# Mutating a minibinder against ribosomal RNA methyltransferase H

The target was ribosomal RNA large subunit methyltransferase H from Mesomycoplasma hyopneumoniae.

Target sequence: MKISIISFGSSPREWLGLYKKEINKIKQFKYQIEFINLSEHSQENIELKKMLETKDILQKIPKNSSCYLFTERGKTVTSKEFSQLLNFSNICFIIGGSYGVDEKLIAKSRPDIGFLSFGKLTFAHKIFKLIVLEQIYRGFSIKFNRKYHHAD

Starting minibinder: GARKEFEKDGVEVEIEVFLDDDFIEVTVSDDENGLQVMKWVSNLDDDELDEVRDTMKDAVRDAVRKNAPEEEREEIRDELIEEVEEIIEELKN

Predicted complex (target, then binder):
Amino acid sequence: MKISIISFGSSPREWLGLYKKEINKIKQFKYQIEFINLSEHSQENIELKKMLETKDILQKIPKNSSCYLFTERGKTVTSKEFSQLLNFSNICFIIGGSYGVDEKLIAKSRPDIGFLSFGKLTFAHKIFKLIVLEQIYRGFSIKFNRKYHHAD
Amino acid sequence: GARKEFEKDGVEVEIEVFLDDDFIEVTVSDDENGLQVMKWVSNLDDDELDEVRDTMKDAVRDAVRKNAPEEEREEIRDELIEEVEEIIEELKN
């Protein structure tokens, strides 16, 4: 079983140790984590930049995966609600580039992609990737009734 | 780790593979774009090598499609896929 995380930019070396800690905890639930790191386009036209980056994303979504986009316009979820998404064998999460994604293109090309939000705050990409990993581990802990997550 | 560079008629592709105790990192870069795939693995067995091979081949196909003239794509792709197989053989040792 696999969880893929599509995002932009390389992972800084000092952050790889933190990611590994979460990934190793997630492995106990028989899920492998894969990062798919794309390069941002250098276009000055923001809408063109977003469209080209979104095309790259769509090409990299693993086949037969349940796919979700993180966007402020998505459904805001609790940790318990997020845990319900961890019932699939192959899962793909999308984090957009600096200006986000072309959401209209996604909705047209892949209307099956769910839109999620972890709230209204803006995070640096490296921080948000760690938050996603921690929430995946927390979600599995909720699903299998582990003591890591305290009752809401 | 293994590193291969390929350049033909303005198409430039670099394939770089690092193996660590906990993960394998595959980077495929062209002149304008890069793809990095990082997988955390328990060990590098035949199944993991097949996944790495497929990852590299997919990245090669994308780089060729983006950068090569249509009439040259098949030839350039086939050459780069041979480089992928060489890297896989190096990882087995």

All structures and outcomes here were computed, and none was measured experimentally.

## Round 1: Lys39Met

The binder's Lys39, on its fourth strand, had no assignable contacts, because the starting design could not be placed reliably on the target. Lys39Met came out as probably looser than this baseline. The variant had no reliable placement either, leaving no structural explanation.

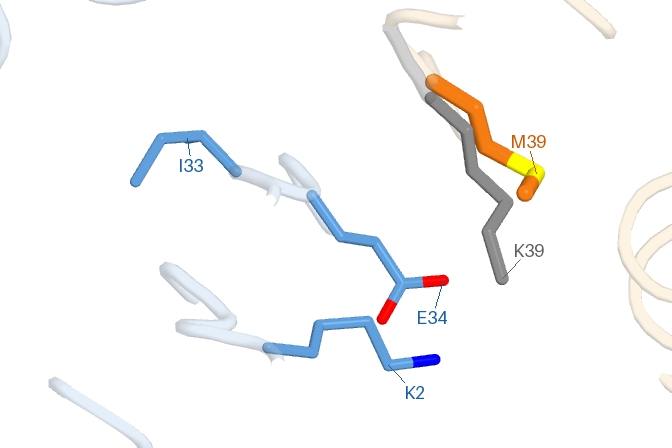
Lys39Met near the target's Lys2, Ile33 and Glu34, with the old side chain gray, the new one orange and target residues blue. Only one of the repeated predictions is pictured each time, with dashes for its possible hydrogen bonds; the text counts only contacts that most of the models share.

## Round 2: Met38Asn + Val41Trp + Asp62Gln

These mutations fell in the binder's fourth strand, the following loop and the first helix, again with no known contacts. Predicted binding was weaker than the baseline's. The complex remained ill-defined, and the starting sequence stayed.

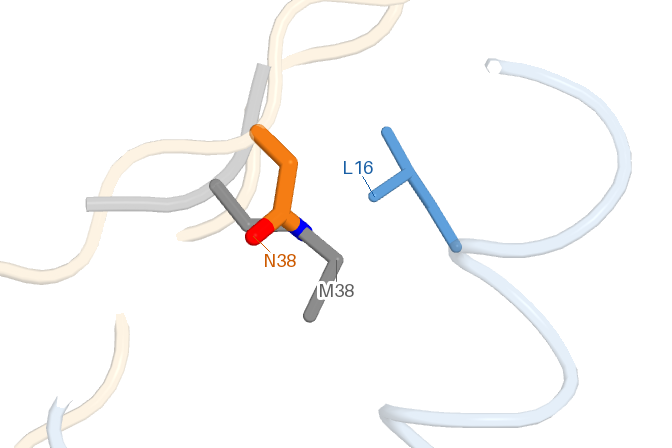
Met38Asn near the target's Leu16, with the old binder laid onto the new pose.

## Round 3: Leu35Met + Ser42Asp

Neither Leu35, on the binder's fourth strand, nor Ser42, in the loop beyond, had a defined partner. The verdict was improved predicted binding, and the pair entered the baseline.

Now there was an interface to read. Met35 lay against the target's Leu38 and Lys60, while Asp42 formed a salt bridge with its Lys27. A flexible hydrophobic side chain and a complementary charge may have secured opposite ends of the strand, though their contributions were not separated.

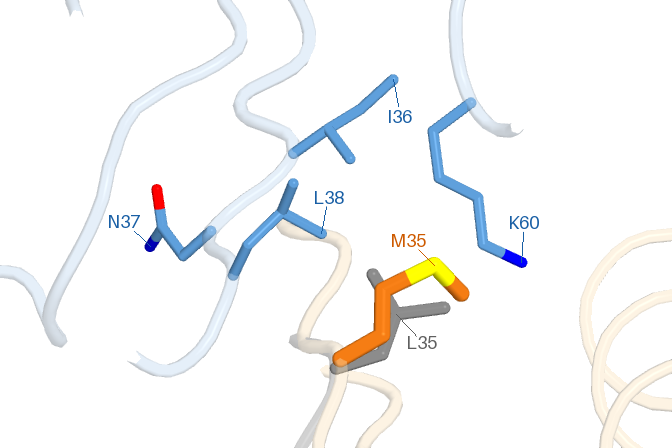
Leu35Met with the target's Ile36, Asn37, Leu38 and Lys60.

## Round 4: Asn33Gly + Met35Asn + Gln36Phe

The binder's loop residue Asn33 grazed the target's His41 and Asp56, and Met35 rested on Leu38 and Lys60. Gln36 hydrogen-bonded to the target's Asn37, including backbone to backbone. Together, the mutations were a large predicted setback, and the complex lost its defined arrangement. Asparagine is shorter and more polar than methionine, and phenylalanine has no hydrogen-bonding amide, so either could have contributed.

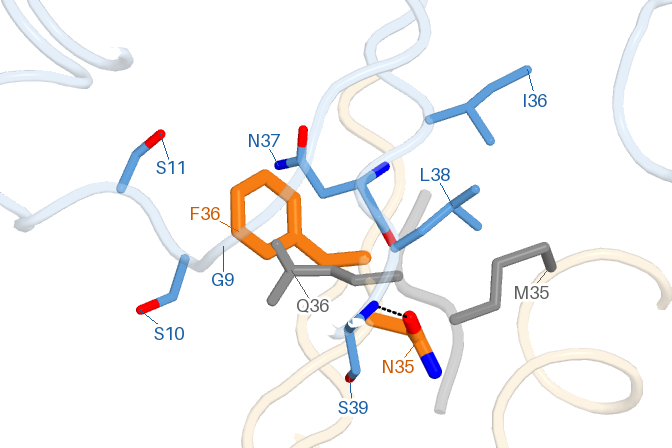
Gln36Phe and Met35Asn near the target's Ile36, Asn37, Leu38 and Ser39.

## Round 5: Asn33Gly + Met35Gly + Lys39Ile

Binder positions 33 and 35 started from the same contacts, while Lys39 lay along the target's Glu34 and formed a salt bridge with it. This variant was probably far looser than the baseline and could not be placed reliably. It gave up both Met35's side chain and Lys39's charge, and the added glycines may also have made the strand's start too flexible.

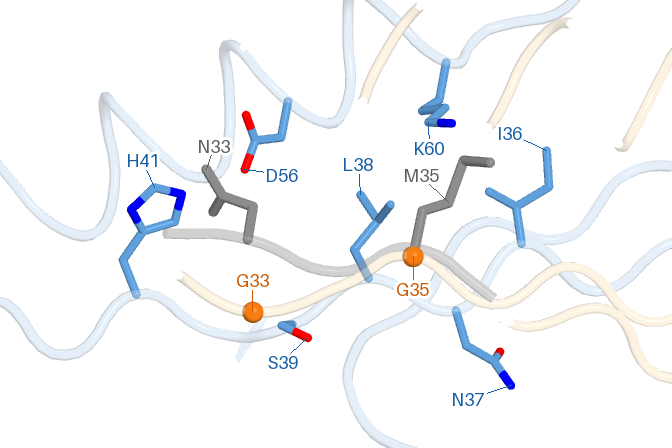
Met35Gly and Asn33Gly near the target's Leu38, His41, Asp56 and Lys60.

## Round 6: Gln36Ser + Val37Leu + Lys39His

On the binder's fourth strand, Gln36 bonded to the target's Asn37, Val37 brushed its Glu34 and Phe35, and Lys39 paired with Glu34. Computed binding was weaker than the baseline's, and no dependable complex emerged. Serine may have been too short to replace glutamine, and mostly neutral histidine is a poor salt-bridge partner, but neither was tested alone.

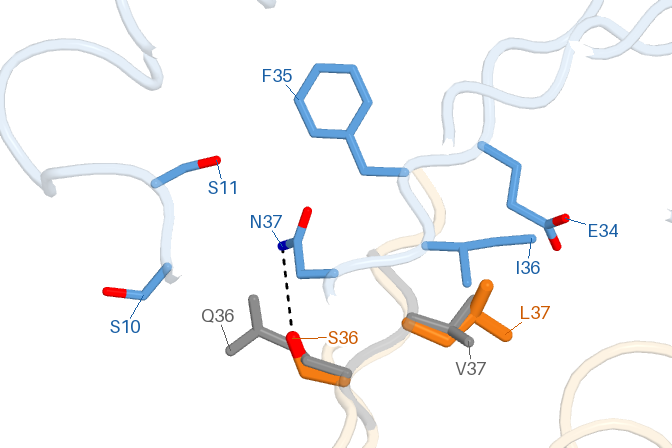
Gln36Ser and Val37Leu near the target's Glu34, Phe35, Ile36 and Asn37.

## Round 7: Val37Ala + Met38Glu + Lys39Ile

Between Val37 and Lys39, whose contacts were as before, the binder's Met38 touched the target's Leu16 and Phe35 and paired with the Phe35 backbone. The predicted verdict was sharply reduced binding, without a trustworthy placement. Putting a carboxylate against that hydrophobic patch was a plausible cost, on top of losing Lys39's salt bridge.

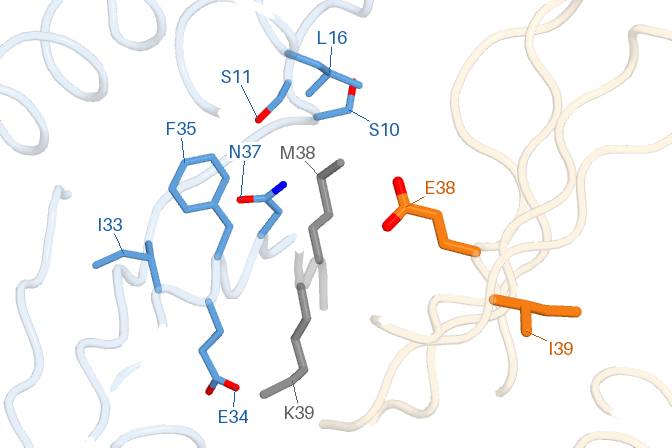
Met38Glu and Lys39Ile near the target's Leu16, Glu34 and Phe35, with the variant laid onto the earlier design's pose.

## Round 8: Thr55Ser

Thr55, in the binder's first helix, made no consistent contact with the target. Introduced alone, serine was a predicted improvement and joined the baseline.

Ser55 hydrogen-bonded to the target's Glu34, and the binder shifted. Its Asp21 and Phe23 picked up the target's Lys20, while the salt bridges from Lys39 and Asp42 disappeared, as did Trp40's contact with the target's Phe35. Removing the methyl group may have let the hydroxyl approach more easily, but the benefit could equally have come from the reseating.

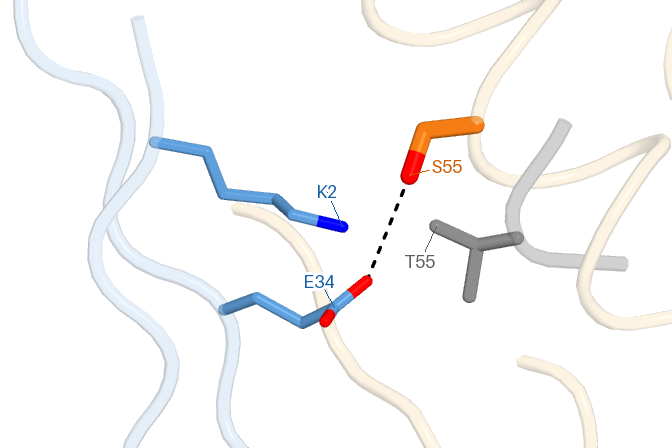
Thr55Ser with the target's Lys2 and Glu34, the old binder laid onto the new pose.

## Round 9: Phe23Gln + Trp40Glu + Val52Thr

Phe23, on the binder's third strand, covered the target's Leu16, Lys20, Ile23 and Phe35. Trp40 shared Lys20 and Ile23, and the helical Val52 just reached the target's Gln32. The combination was probably much looser than the baseline, with no settled position on the target. Replacing both aromatics with polar residues likely stripped the cover from a largely hydrophobic surface.

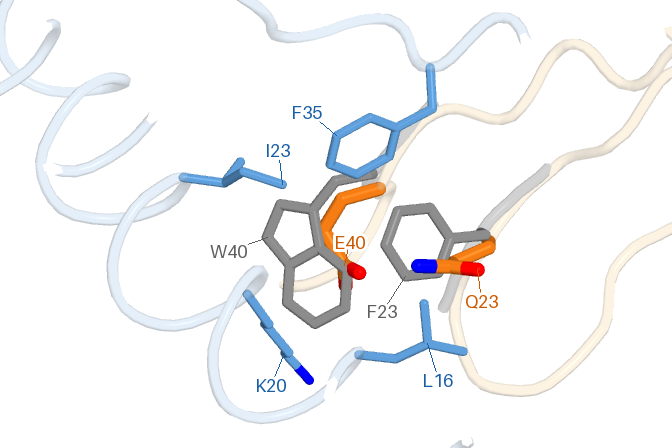
Phe23Gln and Trp40Glu near the target's Leu16, Lys20, Ile23 and Phe35.

## Round 10: Phe23Tyr

Here only the binder's Phe23 changed, the ring that spanned the target's Leu16, Lys20, Ile23 and Phe35. Modelled binding was far weaker than the baseline's.

Tyr23 gained a hydrogen bond to the target's Arg13 but kept only Leu16 of the old patch. The binder's Asp22 replaced Asp21 at the target's Lys20, and its Asn43 lost a backbone bond to Lys27. In this setting, accommodating the hydroxyl apparently cost more packing than the new bond repaid.

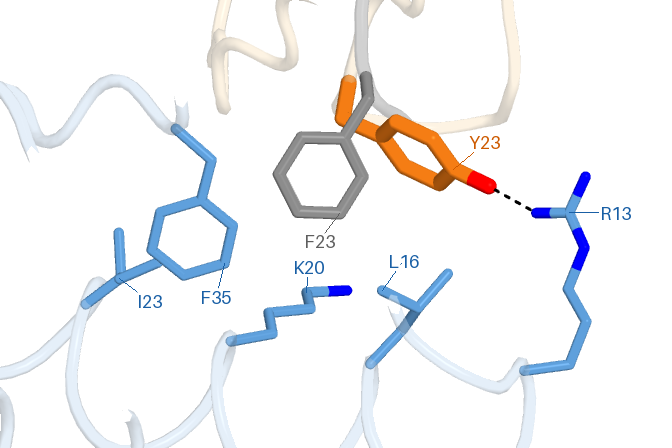
Phe23Tyr with the target's Arg13, Leu16, Lys20, Ile23 and Phe35.

## Round 11: Met38Leu + Lys39Arg

The binder's Met38 held the target's Phe35 through packing and backbone pairing, while Lys39 hydrogen-bonded to its Gln32 and lay against Glu34. The verdict was greatly reduced predicted binding.

The local contacts did not explain it: Leu38 kept those with Phe35, and Arg39 kept the Gln32 bond and made a salt bridge with Glu34. The binder shifted, however, restoring Asp42's salt bridge but pulling Phe23 off the target's Lys20 and Ile23, which may have been the cost.

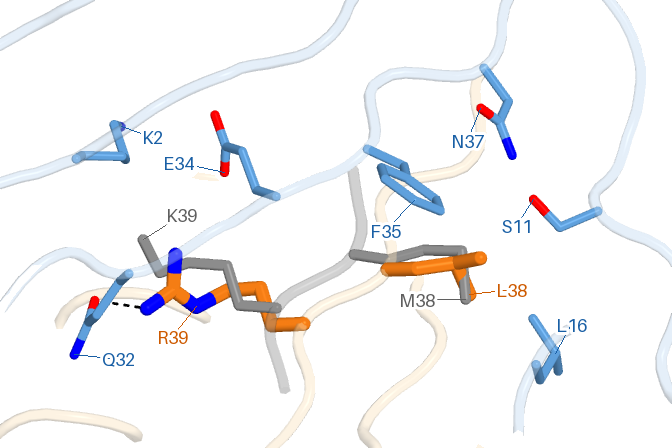
Met38Leu and Lys39Arg with the target's Gln32, Glu34 and Phe35.

## Round 12: Leu19Glu + Gln36Arg

Leu19, on the binder's second strand, had no persistent target contact, whereas Gln36 still bonded to the target's Asn37. The pair was a major predicted setback and left the placement uncertain. Every variant replacing Gln36 had fared worse, suggesting that its neutral amide suited Asn37, although other mutations always came along.

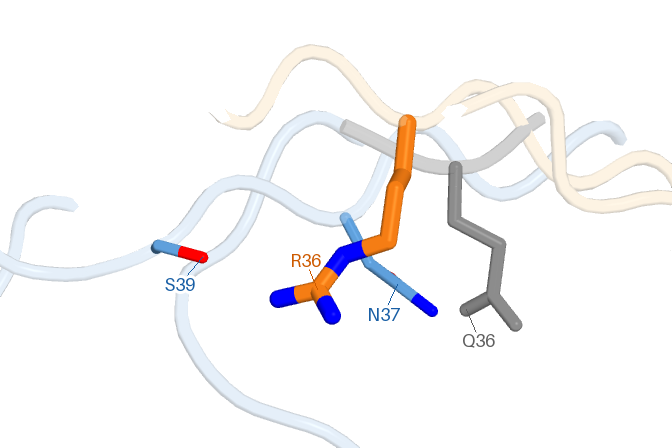
Gln36Arg near the target's Asn37 and Ser39, with the variant laid onto the earlier design's pose.

## Round 13: Val28Gly + Lys39Met + Lys66Glu

The binder's Val28, on the third strand, had no regular target partner, and Lys39 touched the target's Gln32 and Glu34. The helical Lys66 bonded to the target's Gln59 backbone but sat near the like charge of its Lys60. This variant was probably far tighter and became the baseline.

Glu66 turned that repulsion into a salt bridge, and Met39 spread across the target's Lys2, Gln32, Ile33 and Glu34. Gly28 made no lasting contact. Elsewhere, the binder's Val37 gained the target's Ile36, and Asp22 took over Lys20 from Asp21 and Phe23. Charge reversal was an attractive explanation, but it was not isolated. Lys39Met alone had lost ground in round 1, so any benefit from it presumably depended on the surrounding sequence.

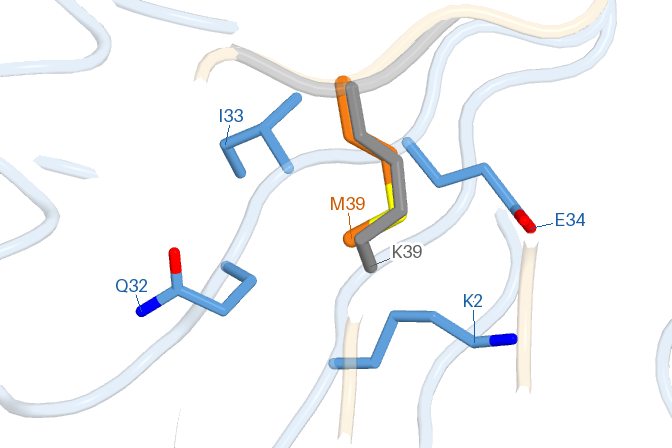
Lys39Met with the target's Lys2, Gln32, Ile33 and Glu34.

## Round 14: Asp22Tyr + Met35Ile + Leu44Asp

The binder's loop residue Asp22 formed a salt bridge with the target's Lys20, and Met35 leaned on its Lys60. Leu44, in another loop, nestled against the target's Lys27 and Gln32. Predicted binding was much weaker than the baseline's, and no reliable arrangement survived. The lost charge pair, the shorter reach of isoleucine and the loss of leucine's hydrophobic contact could each have mattered.

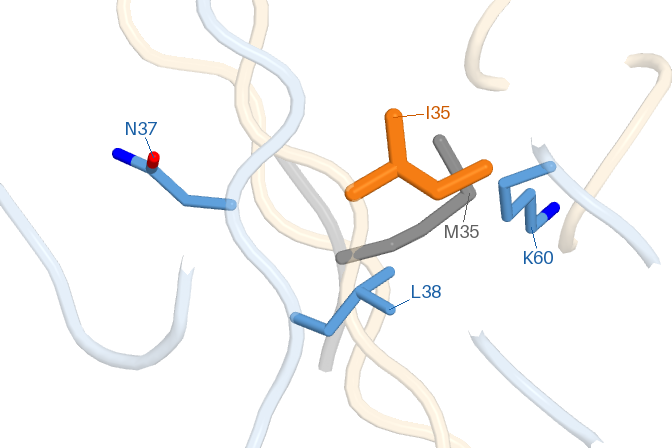
Met35Ile near the target's Asn37, Leu38 and Lys60.

## Round 15: Phe23Tyr + Asn33His + Asn67Tyr

By now the binder's Phe23 touched only the target's Leu16. Asn33 skimmed the target's Ser39, Glu40 and His41, and the helical Asn67 had no stable contact. The verdict was improved predicted binding, and all three mutations were kept.

His33 lay against the target's His41 and hydrogen-bonded to it, making it the likeliest contributor, though it was never tried alone. Tyr67 found no steady partner, and Tyr23 retained Leu16. Tyrosine may have been tolerated here, unlike in round 10, because the ring no longer had broad packing to lose.

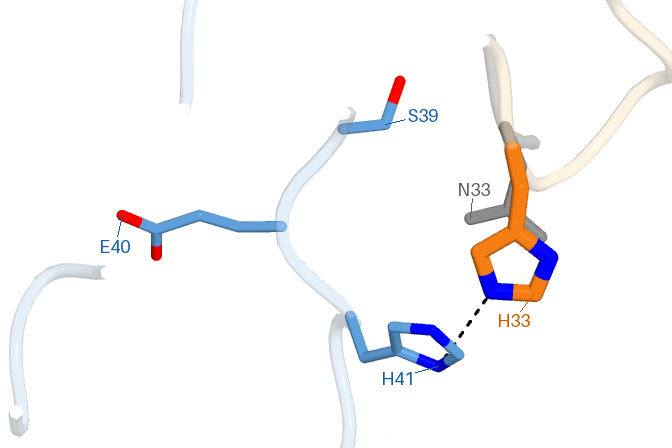
Asn33His with the target's Ser39, Glu40 and His41.

## The final design

The best design carried Phe23Tyr + Val28Gly + Asn33His + Leu35Met + Lys39Met + Ser42Asp + Thr55Ser + Lys66Glu + Asn67Tyr. It had a well-defined modelled interface and was predicted to bind far better than the start.

Final sequence: GARKEFEKDGVEVEIEVFLDDDYIEVTGSDDEHGMQVMMWVDNLDDDELDEVRDSMKDAVRDAVREYAPEEEREEIRDELIEEVEEIIEELKN

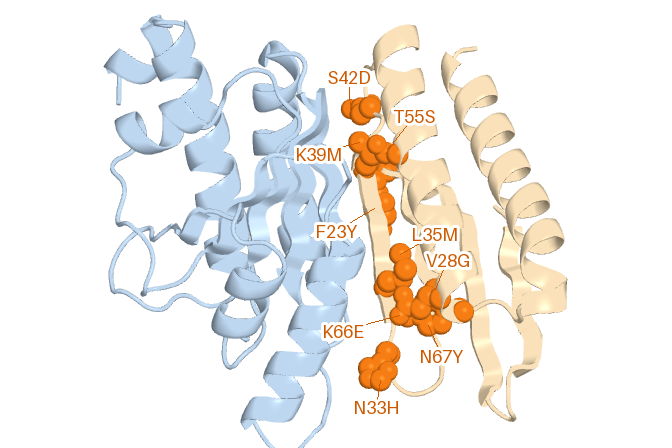
The final complex, with the target pale blue, the binder pale orange and side chains that differ from the start as orange spheres.

## What this target wants

The predictions favored a binder strand running alongside the target's, with the backbones of Gly34, Gln36 and Met38 paired to the target's Ser39, Asn37 and Phe35. Along it, they favored glutamine at 36, methionines at 35, 38 and 39, and a neighboring histidine at 33 facing the target's His41. Aromatics at binder positions 23 and 40 covered the target's hydrophobic patch, with Trp40 finally spanning Leu16, Ile23 and Phe35.

Around this core, the favored designs met the target's lysines with acids: Asp22 and Asp42 at Lys20, and Glu66 at Lys60, despite the target's nearby Asp56. The binder's Leu44 lay against Lys27 and Gln32, and its small, polar Ser55 ended up bonded to the target's Lys2.

The predictions disfavored variants that replaced Gln36, shortened Met35, put polar side chains at 38 or 40, or traded broad aromatic packing for a hydrogen bond. Most of that evidence came from combined mutations, and both Lys39Met and Phe23Tyr lost alone yet appeared in later winners, so these preferences may hold only in a similar setting.